The starting design is a nanobody modelled against a largely helical lipase helper protein from Limnohabitans sp. 2KL-1, possibly a single domain of it. All three CDR loops and part of the framework meet the target.

Target sequence: MSALQANLPAQVKAELDAPRQVLLLQHKVEQLREQGASDDEIYRLRAQTVNPEAAARLAELDREEAAWKNRIAQYQVARQQILQSGDSAAQQQAALQQLQMRQFSAQERPRLTAYEGP

Starting nanobody: EVQLQASGGGLVQPGGSLRLSCAASGIILNFFALSWYRQAPGKQREVVATIDRDGSTYYQDSVEGRFTISRDMAKNTVYLQMNSLKPEDTAVYFCNASRSPSGSDDYWGQGTQVTVSS

The predicted pose of the binder on its target:
Amino acid sequence: MSALQANLPAQVKAELDAPRQVLLLQHKVEQLREQGASDDEIYRLRAQTVNPEAAARLAELDREEAAWKNRIAQYQVARQQILQSGDSAAQQQAALQQLQMRQFSAQERPRLTAYEGP
Amino acid sequence: EVQLQASGGGLVQPGGSLRLSCAASGIILNFFALSWYRQAPGKQREVVATIDRDGSTYYQDSVEGRFTISRDMAKNTVYLQMNSLKPEDTAVYFCNASRSPSGSDDYWGQGTQVTVSS
């Protein structure tokens, strides 16, 4: 913190430091998770470091990311089974399209191409 | 106000390289899944590369091994390094920051044109 920053209101100083605080918080969260910390411990760290509302929002994002990764993993397994089925290319393409429409919304489907590599 | 400022496009010969940049203001990219999309004339917009909050990267099959998505948290910027460019890579490229990994509650940059032609 420079001497000029020391004279600023606390809210303005927090805004100037926000990207660094977020990065440090993320590293600390990763460290705690590696040590087996509970979701409650992660919540308390985030709430103390930022505020309870942000901590709740970050916890929701963690759950959404975990759920998305599970849905993608299931999609990838099902996709490989279709590609290895011995059906014609046309039959496989139709089955893939049905799989995508059953498991993903129209908003979600454009993102699937990033998960279809080897 | 949230702004994503994409740049770095241009005309390049096949086999060439370009680096796209997307600088963000009004959000802190640590809290977002970041993606590059592209849209070729007459085609639907498709995801090319994604980097999640935890740093995991995913690529469309046609670009894997040639394109690299990365981010610089200190500069609040996401990049797409494009190597070994082919005519079929010709498209308008868009950066996207999504609060949800499924693609809801997101922000878009303006497109930047990439043209690969001899």
């Amino acid at each position: 913190m420079s001497a000029l920053q020391a004279n600023l209101p606390a809210q303005v100083k927090a805004e100037l430091d926000a990207p660094r605080q977020v990065l440090l918080l993320q590293h600390k969260v990763e460290q705690l998770r590696e040590q087996g910390a509970s979701d409650d411990e992660i919540y308390r760290l985030r709430a103390q470091t930022v505020n309870p509302e942000a901590a709740a929002r970050l916890a929701e994002l963690d759950r959404e990311e975990a759920a998305w990764k599970n849905r993608i993993a299931q999609y990838q397994v099902a996709r490989q089974q279709i590609l290895q089925s011995g059906d014609s290319a046309a039959q496989q393409q139709a089955a893939l399209q049905q799989l995508q429409m059953r498991q993903f919304s129209a908003q979600e489907r454009p993102r699937l191409t990033a998960y279809e590599g080897p | 106000e949230v702004q994503l400022q994409a740049s770095g496009g241009g005309l390049v010969q096949p086999g060439g390289s370009l680096r796209l940049s997307c600088a963000a203001s009004g959000i802190i990219l640590n809290f977002f899944a970041l993606s590059w999309y592209r849209q070729a004339p007459g085609k639907q917009r498709e995801v090319v590369a994604t980097i999640d909050r935890d740093g995991s990267t995913y690529y469309q099959d046609s670009v894997e091994g040639r394109f690299t998505i990365s981010r610089d948290m200190a500069k609040n910027t996401v990049y797409l390094q494009m190597n070994s460019l082919k005519p079929e890579d010709t498209a308008v490229y868009f950066c996207n920051a999504s609060r949800s990994p499924s693609g809801s509650d997101d922000y878009w940059g303006q497109g930047t044109q990439v043209t690969v032609s001899s």

Residues are numbered sequentially along each chain, without an antibody numbering scheme. CDR1 rests on target Val22 and Leu58, while CDR2 pairs charges with target Asp62, Glu65 and Lys69 and lays its Tyr58 against target Ala114 and Tyr115. CDR3 covers target Trp68 and Glu108, and side chains from CDR1, CDR3 and the framework converge on target Arg111. All structures and binding effects here are computed, and only experiment could confirm them.

The first variant combines D54S in CDR2 with R99Q in CDR3. Asp54 forms a salt bridge with target Lys69, and Arg99 grazes target Leu61. The pair is predicted to bind more tightly and becomes the current lead. Both new residues make only light contact, and the binder's Asp52 takes over the bridge to Lys69. Removing charges near target Glu65 and Arg57 may ease repulsion, although the two effects cannot be separated.

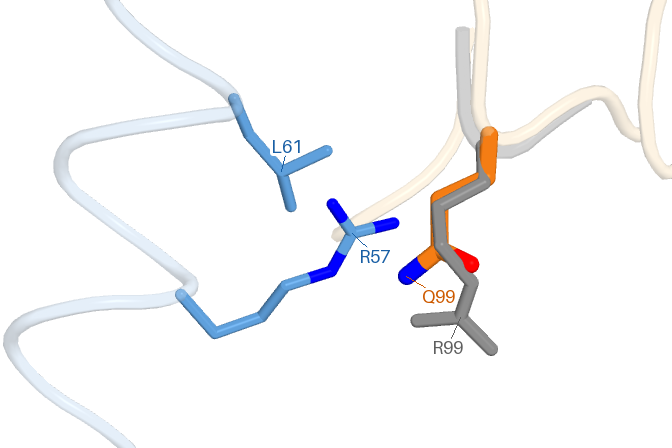
R99Q near target Arg57 and Leu61, with the old side chain gray, the new one orange and target residues blue. The close-ups each come from a single predicted structure, whose polar contacts are dashed; the discussion ignores those that don't recur across predictions.

I28Q and T50W come next. Ile28 in CDR1 lies against target Val22, and Thr50 in CDR2 just reaches target Ala114 and Tyr115. The variant ranks far lower and is set aside. It has no reliable docked position, so any explanation is tentative: glutamine may suit the nonpolar patch poorly, or tryptophan may be too large for its space.

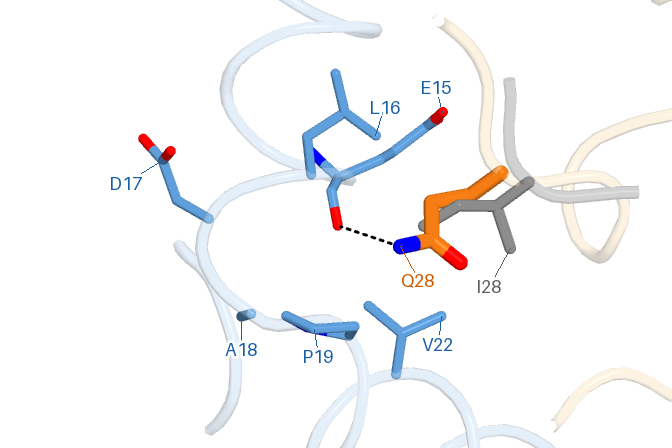
I28Q beside target residues Glu15 to Pro19 and Val22.

N30F is paired with Q99R, which restores the original arginine. In the current lead, Asn30 contacts target Val22 and hydrogen-bonds to target Gln26, while Gln99 skims target Arg57, Leu61 and Glu64. Predicted binding is about the same, and the lead stays. Phe30 keeps the packing without the hydrogen bonds, and Arg99 sits near the like-charged Arg57. Either both changes are minor or they offset each other.

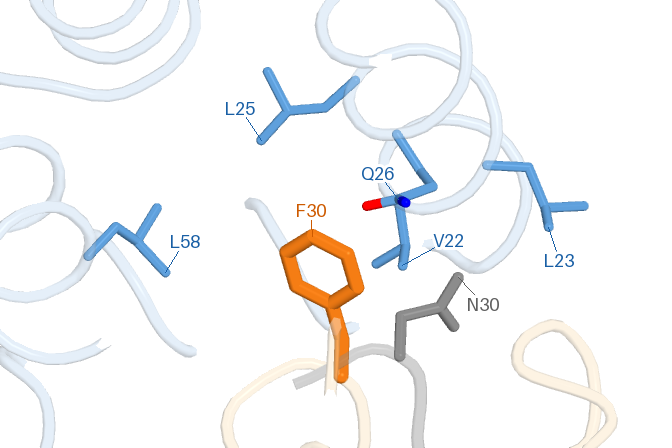
N30F among target Val22, Leu23, Leu25, Gln26 and Leu58.

S54G and S102Q replace a CDR2 serine that brushes target Glu65 and Lys69 and a CDR3 serine that sits against target Glu108. The ranking hardly moves, and neither is kept. Gly54 and Gln102 touch the target only lightly, and binder hydrogen bonds to target Gln107 and Arg111 lapse. Neither serine side chain appears essential at this stage.

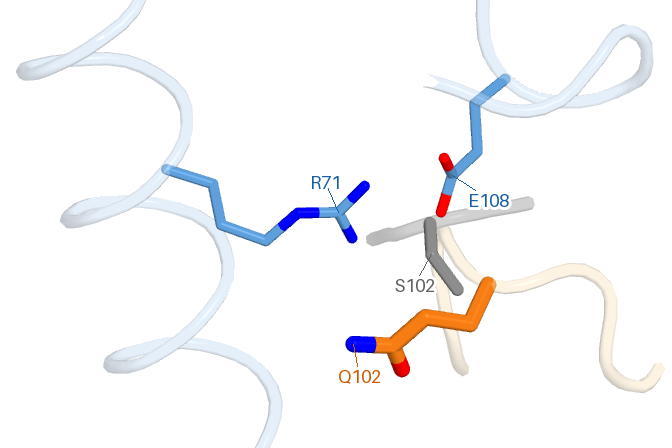
S102Q near target Arg71 and Glu108, with the old binder overlaid on the new pose.

S54V revisits the same CDR2 serine, together with P101D in CDR3. Pro101 nestles against target Glu64 and Trp68, and its backbone hydrogen-bonds to target Arg111. The result is a predicted loss, leaving the lead in place. The nanobody docks differently, with Val54 on target Arg57 and Leu58, and Asp101 bridging to target Lys69 while close to target Glu65. Proline may help shape the loop for the original pose, though valine could also drive the shift.

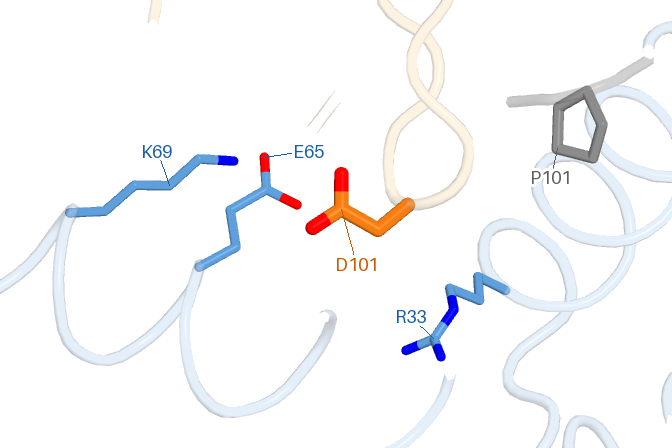
P101D with target Arg33, Glu65 and Lys69, the old binder superposed on the new pose.

Y58T and S98N alter the tyrosine lying on target Ala114 and Tyr115 and a CDR3 serine at the edge of target Arg111. This variant is predicted to bind more weakly and is dropped. Asn98 moves against Arg111, but Thr58 retains only Tyr115, and hydrogen bonds from binder Asn30 and Asn96 disappear. Threonine probably covers too little of the surface that the ring occupies.

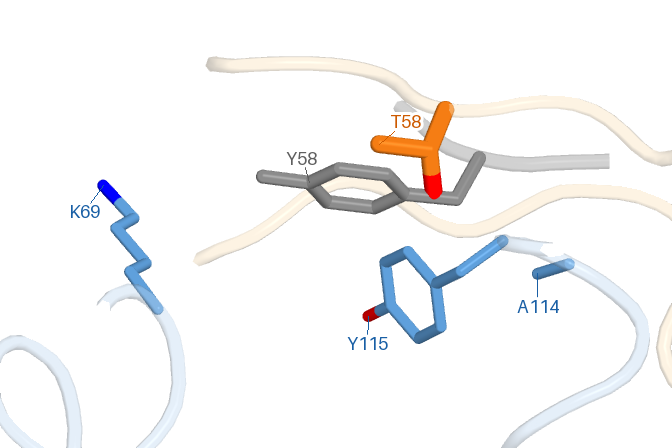
Y58T beside target Lys69, Ala114 and Tyr115.

F31Q and D52E follow. Phe31 in CDR1 covers target Val22 and Leu58, and Asp52 pairs with target Lys69 while lying against target Glu65. Together the substitutions are computed to be unfavorable and are not retained. Gln31 only grazes target Leu61. Glu52 hydrogen-bonds to target Tyr115 but loses the salt bridge and remains near Glu65. Lost hydrophobic packing and a misplaced carboxylate are both plausible costs.

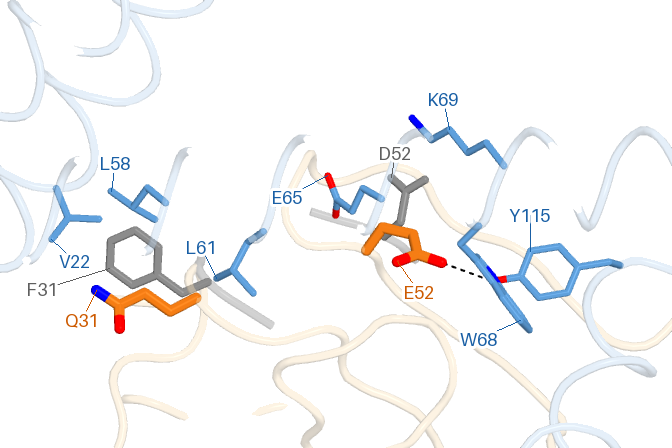
D52E and F31Q with target Val22, Leu58, Leu61, Glu65, Trp68, Lys69 and Tyr115.

S35G removes a CDR1 side chain in light contact with target Arg111, while Y58I replaces the ring over target Ala114 and Tyr115. The predicted loss is large, and the lead stands. Ile58 still reaches both partners, but Gly35 makes no lasting contact, and binder hydrogen bonds to target Gln26, Thr113 and Arg111 go. The local contacts do not explain so steep a drop; glycine may loosen the strand, or a branched side chain may sit less well than a flat ring.

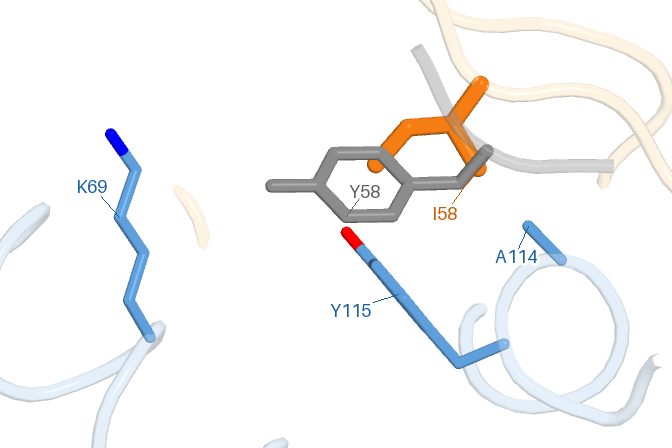
Y58I next to target Lys69, Ala114 and Tyr115.

Y58F and Y59F strip the hydroxyls from neighboring tyrosines, the first resting on target Ala114 and Tyr115 and the second skimming target Thr113 and Ala114. The variant ranks level with the current lead and does not replace it. Both phenylalanines reproduce the old contacts, suggesting that the hydroxyls contribute little.

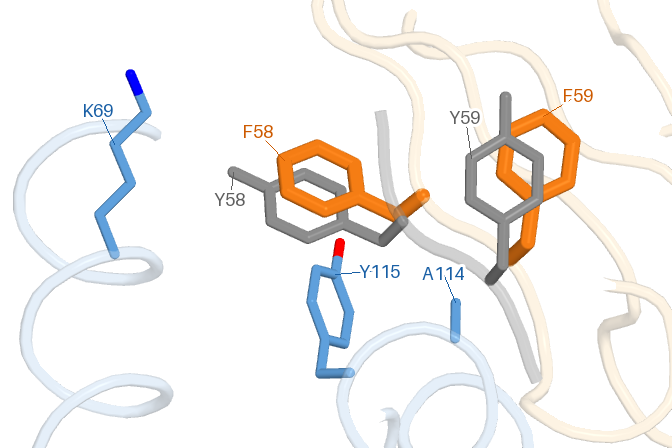
Y58F and Y59F near target Lys69, Ala114 and Tyr115.

G26D and Y58W change a CDR1 glycine that just reaches target Lys13 and, again, the tyrosine on target Ala114 and Tyr115. The combination ranks lower and is discarded. Asp26 finds no steady partner. Trp58 extends its packing to target Lys69, which also gains a hydrogen bond from binder Ser56, while binder Pro101 leaves target Glu64. The added contacts do not translate into a predicted gain.

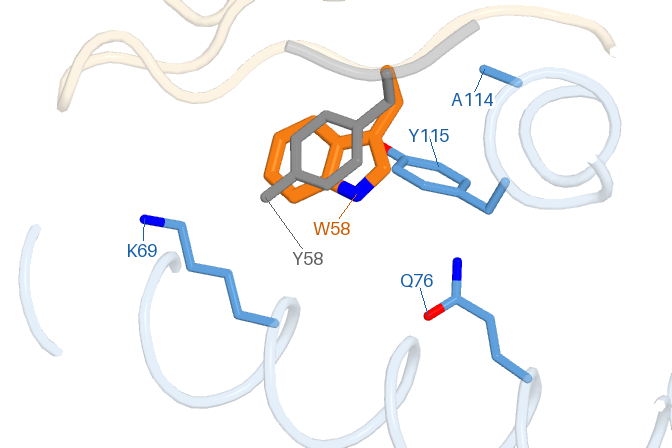
Y58W with target Lys69, Gln76, Ala114 and Tyr115.

Y58W is then combined with S100A, at a CDR3 serine that brushes target Glu64. Binding is predicted to be weaker, so the lead is unchanged. Ala100 keeps the light contact, Trp58 again spans target Lys69, Ala114 and Tyr115, and binder Asn96 loses its hydrogen bond to target Arg111. Tryptophan is common to both losses, which suggests, without proving, that its larger ring fits less well.

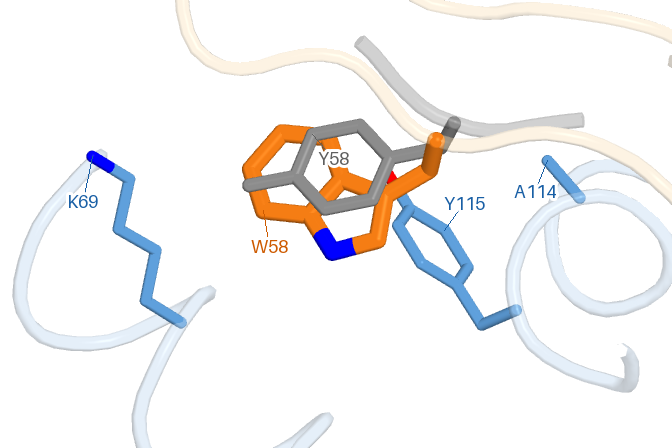
Y58W against target Lys69, Ala114 and Tyr115.

F31M and S102R replace the phenylalanine on target Val22 and Leu58 and the serine on target Glu108. The pair is computed to be unfavorable and goes no further. Met31 holds only Leu58. Arg102 lies on target Trp68 and forms a salt bridge with Glu108, but also approaches target Arg71. Repulsion may cancel the new bridge, and, as with glutamine, position 31 has lost its hold on Val22.

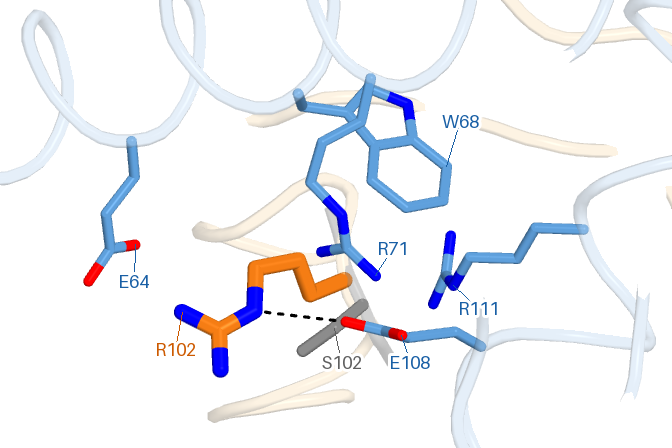
S102R among target Glu64, Trp68, Arg71, Glu108 and Arg111.

N30L accompanies S104R. Asn30 lies on target Val22 and hydrogen-bonds to target Gln26, while Ser104 in CDR3 grazes target Gln107. The outcome is a predicted gain, and this variant becomes the current lead. Leu30 packs against target Val22 and Leu58, binder Phe31 gains target Leu61, and Arg104 forms a salt bridge with target Glu64. Better hydrophobic cover, the new charge pair or both apparently outweigh the hydrogen bonds lost to target Gln26, Gln107 and Arg111.

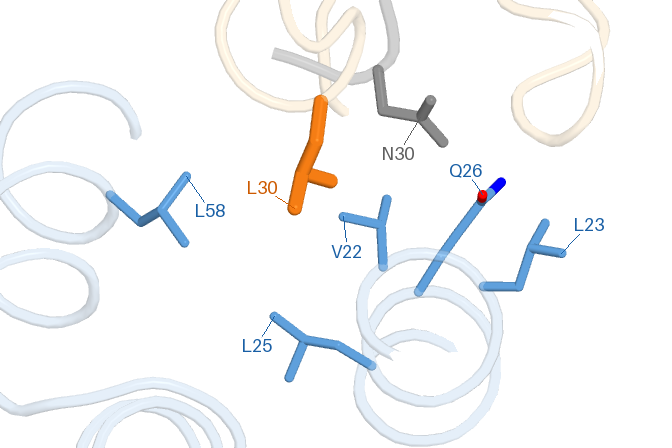
N30L among target Val22, Leu23, Leu25, Gln26 and Leu58.

I28D and S100V alter residues that now make only glancing contact, Ile28 with target Val22 and Ser100 with target Glu64 and Arg111. Predicted binding is essentially unchanged, and neither is adopted. Asp28 has no steady contact, Val100 settles against Glu64, and binder Tyr59 loses its backbone hydrogen bond to target Ala114. In this lead, position 28 seems able to tolerate a polar residue.

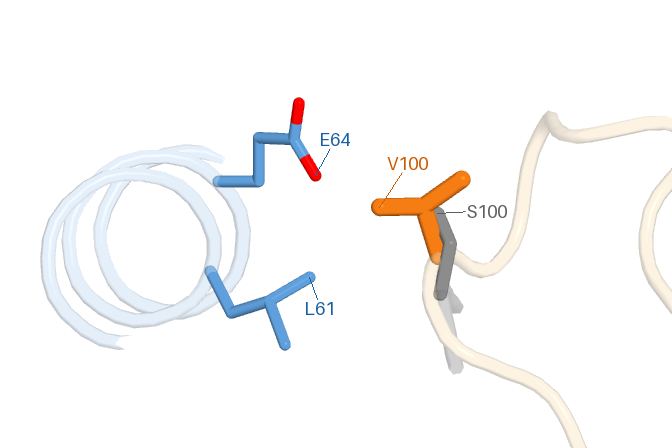
S100V beside target Leu61 and Glu64.

T50I and Y59P both fall in CDR2. Thr50 just reaches target Ala114 and Tyr115, and the backbone of Tyr59 hydrogen-bonds to that of Ala114. The variant is predicted to bind more tightly and takes over as the lead. Ile50 packs against target Arg111, Ala114 and Tyr115, while Pro59, which has no backbone NH, only brushes Ala114. Isoleucine plausibly fills a space that threonine leaves open and tryptophan may overfill, though proline could contribute by stiffening the backbone.

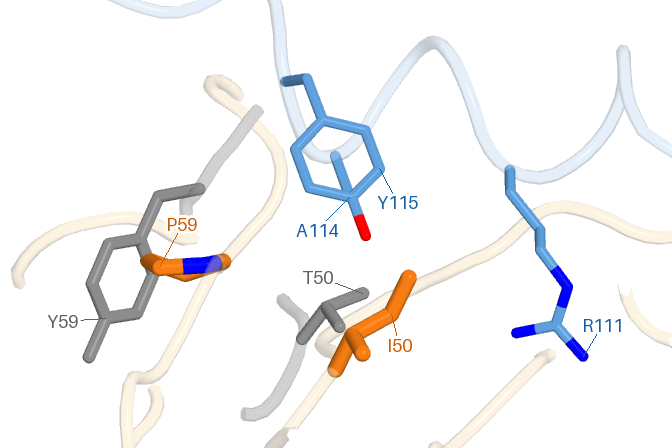
T50I and Y59P with target Arg111, Ala114 and Tyr115.

S98D and S102H change the serine at the edge of target Arg111 and the one now resting on target Trp68 and Glu108. The variant ranks about the same and is not carried forward. Asp98 forms a salt bridge with Arg111, but His102 makes only light contact, and binder Gly103 loses its backbone hydrogen bond to target Gln107. These changes may balance out.

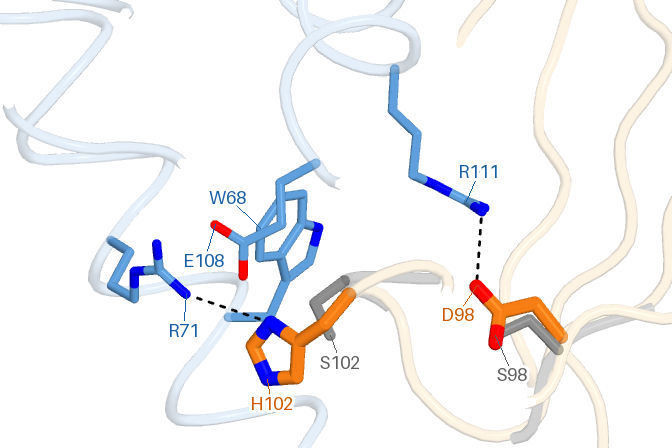
S102H and S98D with target Trp68, Arg71, Glu108 and Arg111.

S56D and G103S involve a CDR2 serine with no steady target contact and the CDR3 glycine whose backbone bonds to target Gln107. The pair is computed to be favorable and becomes the current lead. Asp56 forms a salt bridge with target Lys69, while Ser103 has no lasting partner. Binder Ser54 gains hydrogen bonds to target Glu65 as binder Arg53 gives up its bridge there, and binder Ser98 bonds to target Arg111. The added charge pair is the most direct explanation, but serine may also reshape CDR3.

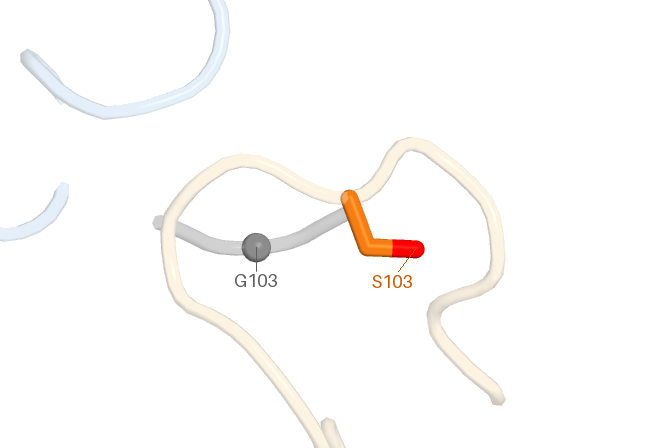
G103S with the old binder overlaid on the new pose and no target residue near enough to be drawn.

G26S is combined with S98D. Gly26 has no steady target contact, and Ser98 now hydrogen-bonds to target Arg111. There is no appreciable predicted change, so the lead is retained. Ser26 stays out of contact, and Asp98 bridges to Arg111 while binder Asp106 loses its own bridge to it. One carboxylate appears simply to replace another.

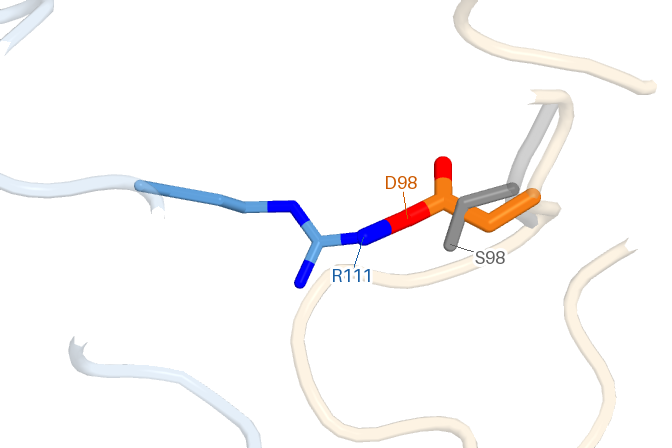
S98D beside target Arg111.

The best design overall carries N30L, T50I, D54S, S56D, Y59P, R99Q, G103S and S104R. It ranks far higher than the starting nanobody, and its interface is predicted with confidence.

Final nanobody: EVQLQASGGGLVQPGGSLRLSCAASGIILLFFALSWYRQAPGKQREVVAIIDRSGDTYPQDSVEGRFTISRDMAKNTVYLQMNSLKPEDTAVYFCNASQSPSSRDDYWGQGTQVTVSS

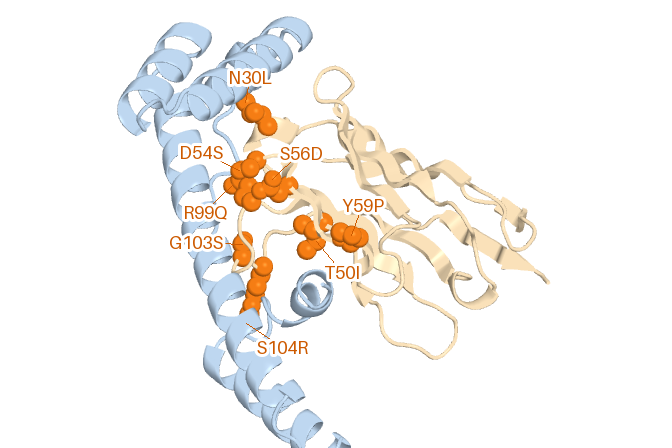
The final complex, with the target pale blue, the binder pale orange and side chains that differ from the start as orange spheres.

Because the substitutions come in pairs, individual preferences remain inferences. The predictions favor hydrophobic cover in two areas. The target surface around Leu16, Leu58 and Leu61 takes binder Leu30 and Phe31, with Ile28 alongside. Target Arg111, Ala114 and Tyr115 take binder Val47, a medium-sized aliphatic residue at position 50 and a single aromatic ring, tyrosine or phenylalanine, at 58.

Around these areas, the predictions favor matched charges and small polar groups. Binder aspartates at 52 and 56 pair with target Lys69, binder Arg53 with target Asp62, and binder Ser54 with target Glu65. Target Arg111 is served by binder Ser98, Pro101 and Asp106, and a further carboxylate brings no evident gain. Binder Gln99 hydrogen-bonds to target Arg57, while binder Arg104 ends up against target Gln107, so its earlier salt bridge may be dispensable.

The predictions argue against replacing Phe31 or Pro101, lengthening Asp52, or putting glycine at 35, tryptophan at 50, arginine at 102, or a branched or oversized residue at 58. On this target, an extra contact is no assurance of tighter predicted binding, especially when it displaces an existing partner or brings like charges together.